# Antibody Fv substitutions against ecotin-like protein 1

A loop tryptophan marked the site on ecotin-like protein 1 from Leishmania infantum, presenting its broad ring to the antibody's light chain (VL), while the heavy chain (VH) covered nearby strands and loops. All structures and binding outcomes here were computed, with no experimental measurements behind them.

Target: MSYCKIEAPYPTAEAGEKRIIFALDPKGDEAEQEQYMLQLIPGRVLEMSRNDAANHQTLGGSIEQHTVEGWGAKFFHVKLAKQAASTLMHVHDEDHSEKVRKFVAMPNPPLFPYRSRCPVVVYLPNDAELRYGIWCGGQQMQAVTE

Starting design: VH: QVQLQESGPGLVKPSETLSLTCTVSGFSSTVYAFHWVRQAPGKGLEWLGVILSNGHADYNTPFTSRLTISVDTSKNQFSLKLSSVTAADTAVYYCARYDFEDEPHWGQGTLVTVSS VL: EIVLTQSPDFQSVTPKEKVTITCRASQSVGIALHWYQQKPDQSPKLLIKHATTLVSGIPSRFSGSGSGTDFTLTINSLEAEDAATYYCQQNKGDPETFGQGTKLEIK

Predicted complex (target, then binder):
Amino acid sequence: MSYCKIEAPYPTAEAGEKRIIFALDPKGDEAEQEQYMLQLIPGRVLEMSRNDAANHQTLGGSIEQHTVEGWGAKFFHVKLAKQAASTLMHVHDEDHSEKVRKFVAMPNPPLFPYRSRCPVVVYLPNDAELRYGIWCGGQQMQAVTE
Amino acid sequence: QVQLQESGPGLVKPSETLSLTCTVSGFSSTVYAFHWVRQAPGKGLEWLGVILSNGHADYNTPFTSRLTISVDTSKNQFSLKLSSVTAADTAVYYCARYDFEDEPHWGQGTLVTVSS
Amino acid sequence: EIVLTQSPDFQSVTPKEKVTITCRASQSVGIALHWYQQKPDQSPKLLIKHATTLVSGIPSRFSGSGSGTDFTLTINSLEAEDAATYYCQQNKGDPETFGQGTKLEIK
Repeated sequence: MSYCKIEAPYPTAEAGEKRIIFALDPKGDEAEQEQYMLQLIPGRVLEMSRNDAANHQTLGGSIEQHTVEGWGAKFFHVKLAKQAASTLMHVHDEDHSEKVRKFVAMPNPPLFPYRSRCPVVVYLPNDAELRYGIWCGGQQMQAVTE
Repeated sequence: QVQLQESGPGLVKPSETLSLTCTVSGFSSTVYAFHWVRQAPGKGLEWLGVILSNGHADYNTPFTSRLTISVDTSKNQFSLKLSSVTAADTAVYYCARYDFEDEPHWGQGTLVTVSS
Repeated sequence: EIVLTQSPDFQSVTPKEKVTITCRASQSVGIALHWYQQKPDQSPKLLIKHATTLVSGIPSRFSGSGSGTDFTLTINSLEAEDAATYYCQQNKGDPETFGQGTKLEIK
């Protein structure tokens, strides 16, 4: 099995963006293909009232997967809204609860193949935070009977 | 500043195992690739293999049966073992480290002579 | 295996003249072709990465061109300190390979 060349000409981060790079622990090529997925969870840590923090917030956005042309190296580009669906107008309400900081994630964070032979390279807004999860499960297939 | 230094015995007997260590000094990223390259006296450069920071290794085809590259991240070291050496394995051995988006850092090389 | 063939193997050159070294790959390497300089008893030094990108700190008299299978290293106005052996190297394929080298000497 070959590895992704870290020497590949990954693009430089654009103005207002940062690049995060991390490695995944090896689990074995077959197990990675069959049992593991990587979930990328971009979001922002936002300040809001305790009452607002009890409510559901989401940040619209997307994750696009790209390949460095001619190299096979992959990277992810995150677009993420600057504001959650909750309004900044809460300061005019009778909400005097203390302010808290909450991580507000992109909804339905997508899953990607787990490939420890390649670095995870993610571009996102400077003020955003990337979190990630490792999903693991067995292959359990059952036939649907009539 | 990142610096690399190869170390190991300069003389190895035929049929024995050549063992080298490359020690990295300075702070470095957690995503990198270490390469081993050798150069027989008066000859060109020959790529031997690579190990990634997470332990994946890949070897040049003629060496797959004799070569092991390993990394010890707690000591900032990576190692080469080449078994069953002959005089044809006499060379200067270089280690090189590629960090993400950085220019490669090369060690100064160490001559290993295979002789009785 | 991708074989890199350099030309010439050896060249004796007058200072201040232009030097051209070629590298031909047995199959396309895109821009995954790099140029190294090696002086006697020294480790290789990267000059040009990704076929055309000059490495920081390398004099501007060095330039690279080409893509795919045909590549050129050019030294405009050779200096005495440029006497060395030059290698092209590809890392598109596995294994990574080097050209056989081009030795430059000063007349």

Numbering is sequential along each chain. Antibody residues carry VH or VL, and unprefixed residues are the target's. The baseline was the best design so far.

## Trial 1

Predicted binding with VH His56→Asn/VH Asp99→Ala/VL Lys92→Arg held. VH Asn56 gained a hydrogen bond to the Ser116 backbone but left Pro26, and VL Arg92 bonded to the Gly70 backbone. The baseline stayed unchanged.

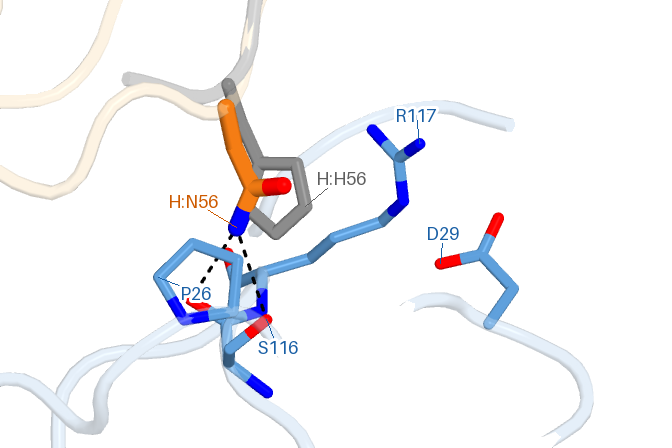
VH His56→Asn near Pro26, Ser116 and Arg117, with the old side chain gray, the new orange and target residues blue. These views use one predicted model apiece and draw its polar contacts as dashes; the description keeps to bonds found in a majority of the models.

## Trial 2

Against the baseline, VH Tyr98→Ala/VL Gly30→Tyr/VL Lys92→Arg was computed to be equivalent and was not kept. VH Ala98 still touched Ile6 and Glu7, suggesting that the ring was dispensable. VL Tyr30 added contact with Glu69 and Gly70.

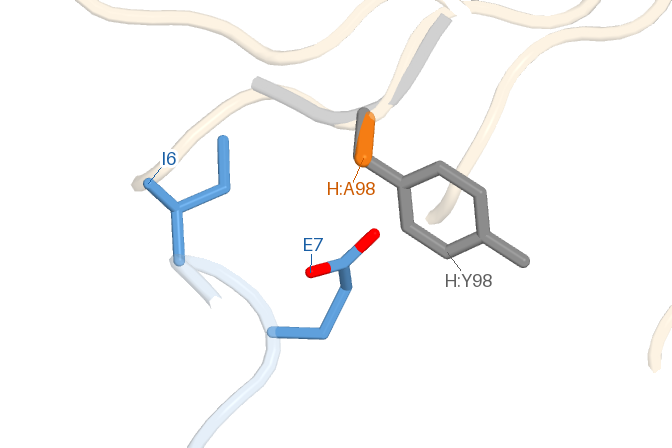
VH Tyr98→Ala beside Ile6 and Glu7.

## Trial 3

The VH Phe34→Trp/VH Leu52→Phe/VH Asn54→Thr/VL Pro95→Thr change hurt predicted binding. VH Thr54 bonded to Tyr3 instead of the Leu24 and Ser116 backbones. VH Phe52 reached Lys5 while VH Val50 lost Tyr3, suggesting rearranged packing around CDR-H2.

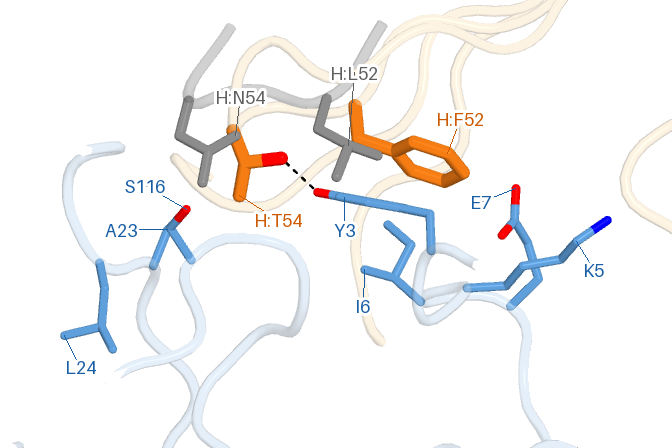
VH Asn54→Thr/VH Leu52→Phe with Tyr3, Lys5, Leu24 and Ser116.

## Trial 4

Modelled binding with VH Asn54→Thr/VH Tyr98→Phe/VH Phe100→Ile held, and the baseline stood. In CDR-H3, VH Ile100 kept Tyr10 and Ile21 and exchanged Arg19 and Val121 for Ile6 and Pro119, so this hydrophobic patch apparently accepted an aliphatic side chain. VH Thr54 lacked the asparagine's hydrogen bonds.

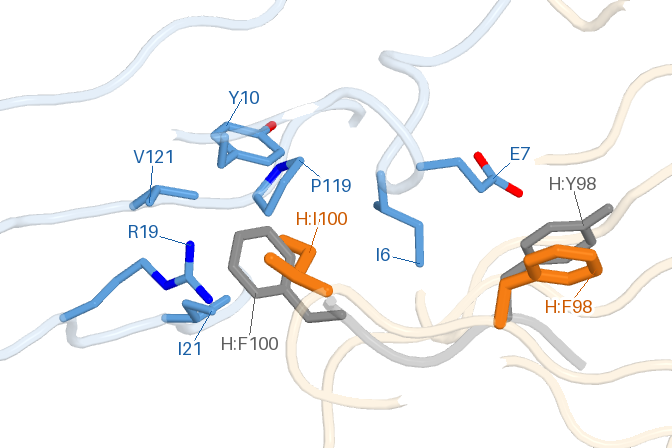
VH Phe100→Ile/VH Tyr98→Phe with Ile6, Glu7, Tyr10 and Ile21.

## Trial 5

Relative to the baseline, VH Asn54→Thr/VH Phe100→Ile/VL Pro95→Thr was predicted to be equivalent and was set aside. VH Ile100 packed as in trial 4, adding a backbone hydrogen bond to Arg19. Tolerance of both threonines implicated VH Trp34 or VH Phe52 in trial 3.

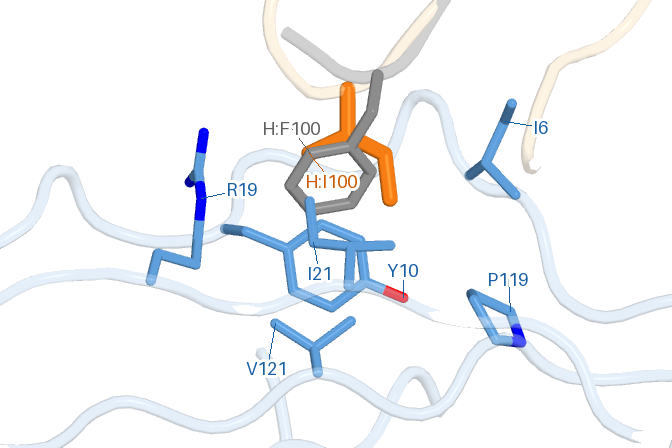
VH Phe100→Ile among Tyr10, Arg19, Ile21 and Pro119.

## Trial 6

The VH Ala33→Ile/VH His56→Tyr/VH Glu101→Asp/VL Lys92→Gln change was neutral for predicted binding and was not adopted. VH Tyr56 hydrogen-bonded to Arg117 in place of Ser116. VH Asp101, although shorter, preserved the salt bridge with Arg19.

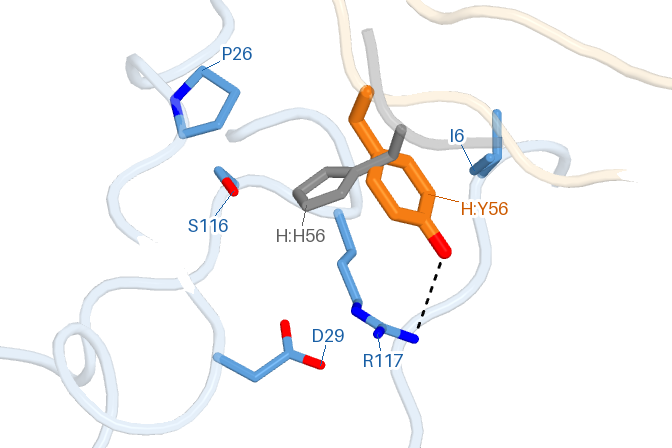
VH His56→Tyr with Ile6, Ser116 and Arg117.

## Trial 7

Predicted binding with VH Thr30→Pro/VH His56→Asn/VH Tyr98→Ala/VL Ile31→Asn improved, giving a new baseline. In CDR-L1, VL Asn31 hydrogen-bonded to Trp71, which isoleucine had only grazed. VH Asn56 bonded to both the backbone and side chain of Ser116, while VH Pro30 made no stable contact. Because VH Asn56 and VH Ala98 had appeared in neutral trials, the Trp71 bond was a plausible contributor, though never isolated.

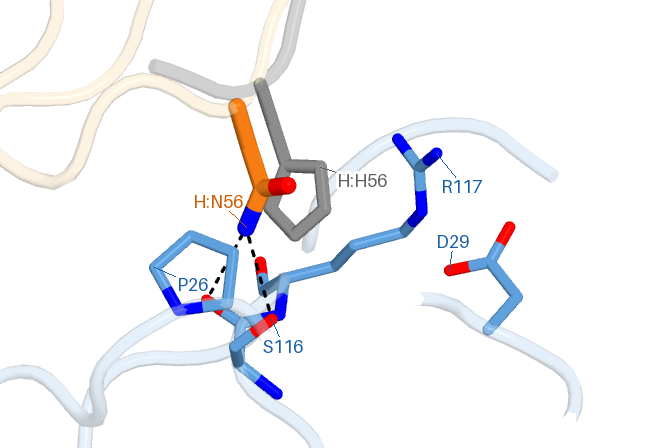
VH His56→Asn beside Pro26 and Ser116.

## Trial 8

Against the new baseline, VH Asn54→Thr/VH Asn56→His/VH Phe100→Ile/VL Asn31→Ile was computed to be worse. Hydrogen bonds to Trp71 and the Leu24 and Ser116 backbones disappeared. VH Thr54 and VH Ile100 had been tolerated earlier, making the two reversions likelier causes.

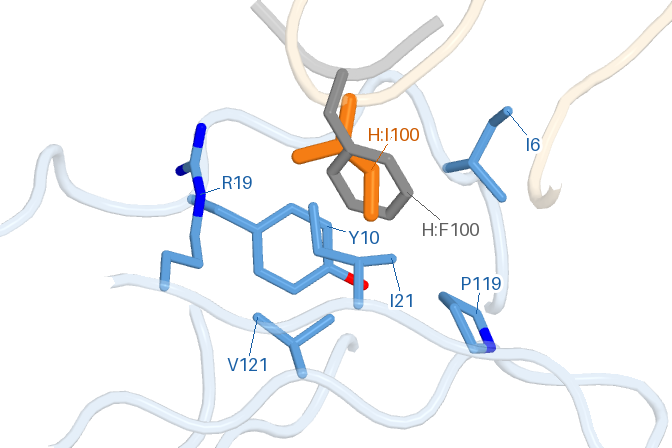
VH Phe100→Ile with Ile6, Tyr10, Ile21 and Val121.

## Trial 9

The VH Val50→Ile/VL His50→Phe change greatly hurt predicted binding. VH Ile50 retained Tyr3. In CDR-L2, VL Phe50 still lay against Pro9 and Trp71 but, lacking ring nitrogens, could not hydrogen-bond to the Glu7 backbone. Bonds to Trp71 and Gly70 also vanished, suggesting that packing alone was insufficient here.

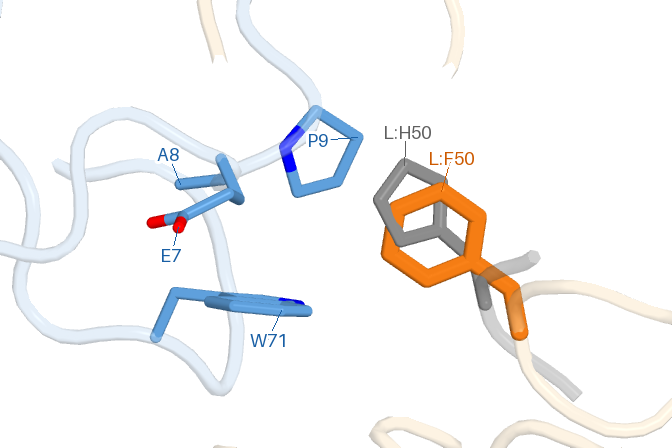
VL His50→Phe with Glu7, Pro9 and Trp71.

## Trial 10

Compared with the baseline, VL Ala32→Phe/VL His50→Leu/VL Glu96→Asp was predicted to be far worse. VL Phe32 added Gly70 contact, and VL Asp96 kept Tyr3 and Lys5. VL Leu50, however, lost Pro9 and the Glu7 backbone bond, again implicating the histidine's removal.

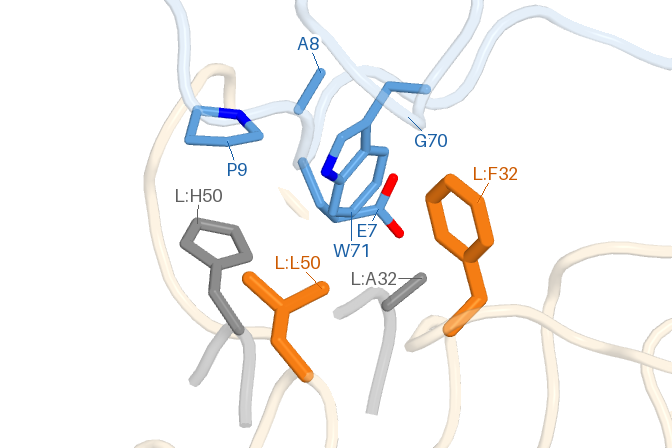
VL His50→Leu/VL Ala32→Phe with Glu7, Pro9, Gly70 and Trp71.

## Trial 11

Modelled binding with VH Leu52→Phe/VH Asn56→Ser/VL Glu96→Tyr worsened. The shorter VH Ser56 lost the Ser116 bonds, and VL Tyr96 gave up the Tyr3 hydrogen bond and Lys5 salt bridge. Broader packing by VH Phe52 apparently failed to compensate.

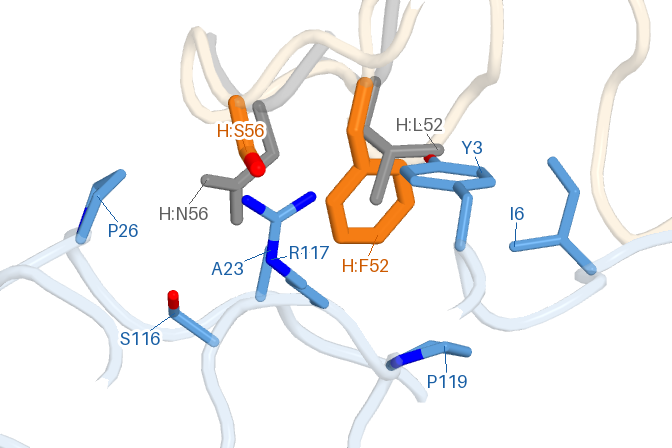
VH Leu52→Phe/VH Asn56→Ser with Tyr3, Ile6, Ser116 and Pro119.

## Trial 12

The VH Phe100→Val/VH Glu101→Leu change was neutral for computed binding and was not kept. VH Val100 retained much of the hydrophobic patch. VH Leu101 rested against Tyr10, Arg19 and Ile21, perhaps offsetting the lost Arg19 salt bridge.

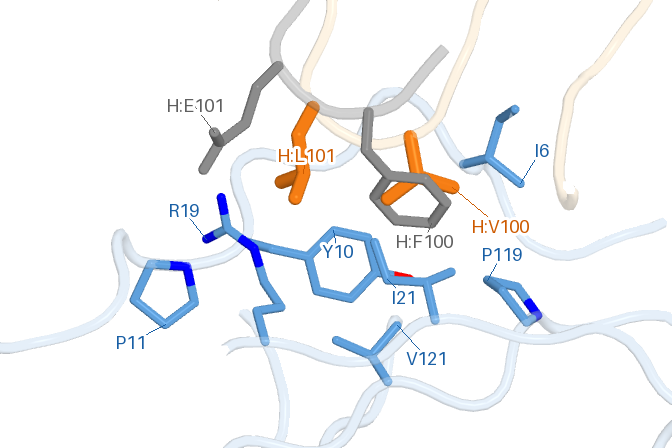
VH Phe100→Val/VH Glu101→Leu with Tyr10, Arg19 and Ile21.

## Trial 13

Predicted binding with VH Val50→Phe/VH Asp99→Gly/VL Asn91→Leu/VL Asp94→Tyr worsened sharply. VH Val50 had contacted Tyr3, and VL Asn91 had contacted Trp71. The variant could not be placed reliably, so its contacts offered no explanation.

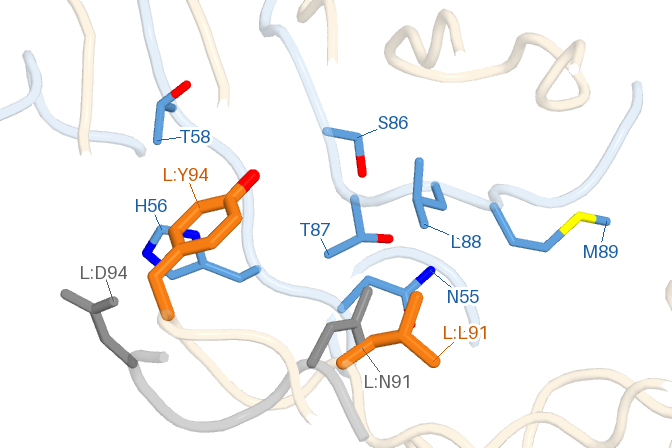
VL Asn91→Leu/VL Asp94→Tyr near target Asn55, Thr58 and Leu88, with the old binder overlaid on the new pose.

## Trial 14

Against the baseline, VH Ala98→Leu/VL Asn31→Thr was computed to be worse. VL Thr31 lost the Trp71 bond, and VH Leu98 left Ile6 and only brushed Glu7. Bulk alone seemed an unlikely cause, since VH Tyr98 had fitted earlier.

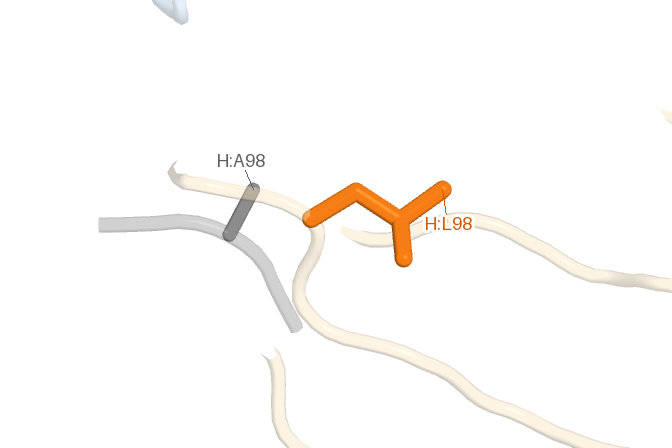
VH Ala98→Leu, with the old binder overlaid on the new pose.

## Trial 15

The VH Ala33→Ser/VL Lys92→Arg change helped predicted binding and was carried forward. In CDR-L3, VL Arg92 kept the Gly70 backbone bond and added packing against Gly70 and Trp71, plausibly through its flat guanidinium group. However, VH Ser33 loosened from Ile6, VH His35 lost its Glu7 bond and VL Glu96 lost its Lys5 salt bridge. The arginine had also appeared in neutral trials, so the gain remained only partly explained.

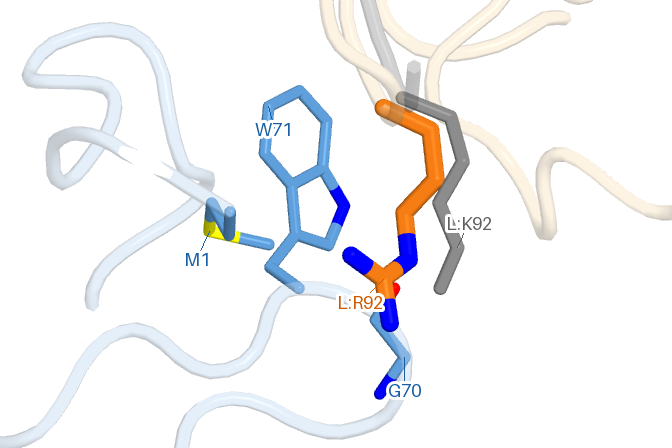
VL Lys92→Arg beside Gly70 and Trp71.

## Trial 16

Modelled binding with VH Val31→Tyr/VH Asn56→Gln/VH Phe100→Val/VL Glu96→Ile worsened greatly. The replaced residues had engaged Phe22, Ser116, Tyr10 and Tyr3, among others. No dependable pose emerged, leaving the cause unresolved.

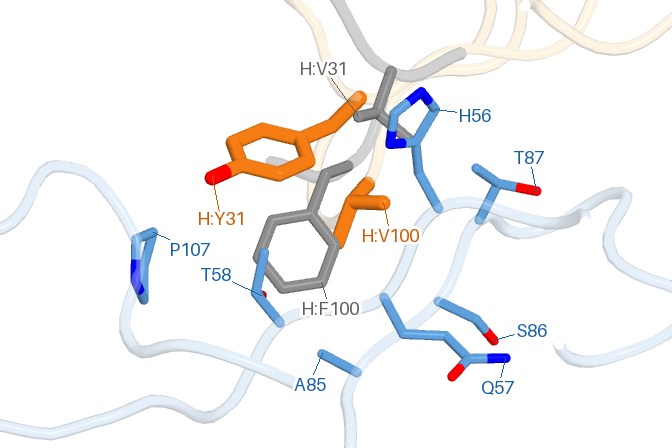
VH Phe100→Val/VH Val31→Tyr near target Gln57, Ser86 and Pro107, with the old binder overlaid on the new pose.

## Trial 17

Relative to the baseline, VH Tyr32→Phe/VH Ala57→Thr/VH Glu103→Val was predicted to be slightly better and was adopted. The VH Thr57 backbone hydrogen-bonded to Arg117, which alanine had only skimmed, possibly reflecting a small loop adjustment. The other two positions still made little or no contact.

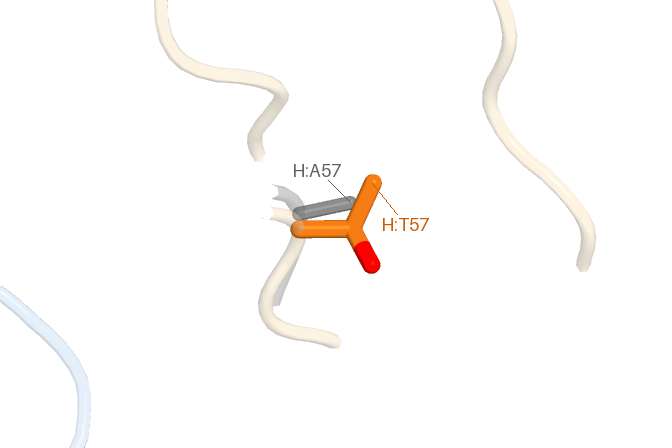
VH Ala57→Thr in close-up.

## Trial 18

The VL Asn31→Trp/VL Ala32→Ile/VL Arg92→Glu change severely hurt predicted binding. VL Trp31 and VL Ile32 both lay against Trp71, but the hydrogen bonds to Trp71 and the Gly70 backbone were gone. Hydrophobic bulk again seemed a poor replacement for polar contacts at this loop.

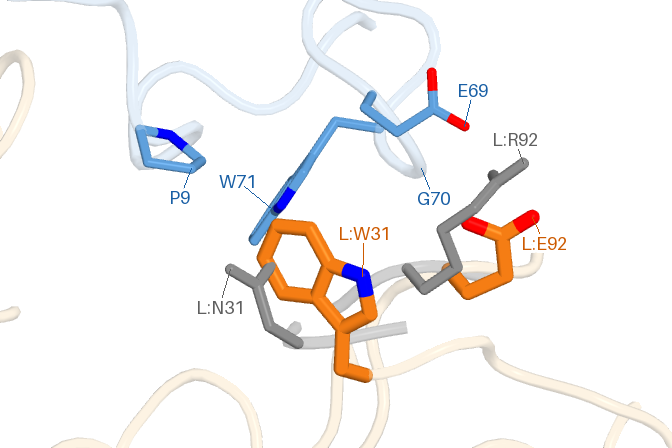
VL Asn31→Trp/VL Arg92→Glu with Pro9, Glu69, Gly70 and Trp71.

## Trial 19

Computed binding with VH Asn56→Gln/VL Arg92→Ala/VL Asp94→Tyr worsened sharply. The original side chains had hydrogen-bonded to Ser116 and Gly70 and formed a salt bridge with Lys5. The new pose was too uncertain to show which mattered.

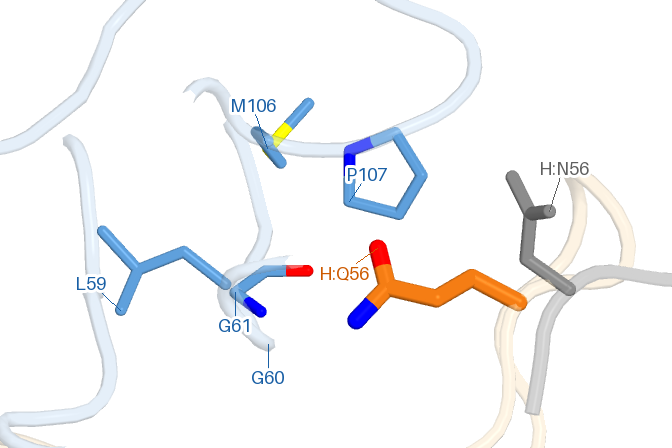
VH Asn56→Gln near target Leu59, Gly60 and Met106, with the old binder overlaid on the new pose.

## Final design

The trial 17 design was the best overall and was predicted to bind far better than the start, with a confidently modelled interface. It combined the substitutions of trials 7, 15 and 17.

Final sequence: VH: QVQLQESGPGLVKPSETLSLTCTVSGFSSPVFSFHWVRQAPGKGLEWLGVILSNGNTDYNTPFTSRLTISVDTSKNQFSLKLSSVTAADTAVYYCARADFEDVPHWGQGTLVTVSS VL: EIVLTQSPDFQSVTPKEKVTITCRASQSVGNALHWYQQKPDQSPKLLIKHATTLVSGIPSRFSGSGSGTDFTLTINSLEAEDAATYYCQQNRGDPETFGQGTKLEIK

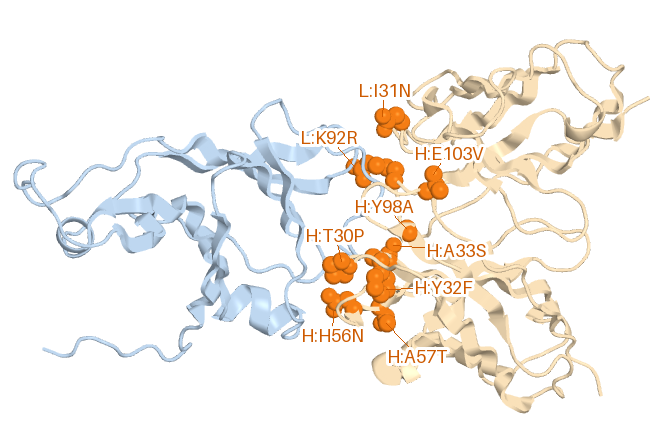
The final complex, with the target pale blue, the binder pale orange and side chains differing from the start as orange spheres.

## What the predictions favored

Substitutions always came in groups, so these preferences were inferred. Around Trp71, the predictions favored hydrogen-bonding side chains: VL Asn31 for the tryptophan, VL His50 for the Glu7 backbone and VL Arg92 for the Gly70 backbone. VL Ala32 and VL Asn91 supplied packing, while acidic VL Asp94 and VL Glu96 engaged Lys5 and Tyr3.

In CDR-H2, they favored a short amide, VH Asn56, at Ser116, and aliphatic VH Val50 and VH Leu52 against Tyr3. The bonds from VH Asn54 appeared dispensable. CDR-H3 was more permissive: alanine sufficed at VH 98, phenylalanine, isoleucine or valine at VH 100 covered Tyr10 and Ile21, and VH 101 accepted an acid or leucine.

The predictions argued against replacing VL Asn31, VL His50 or VL Glu96, and against introducing VH Phe52, VH Gln56 or VL Tyr94, each of which occurred only in designs predicted to bind worse.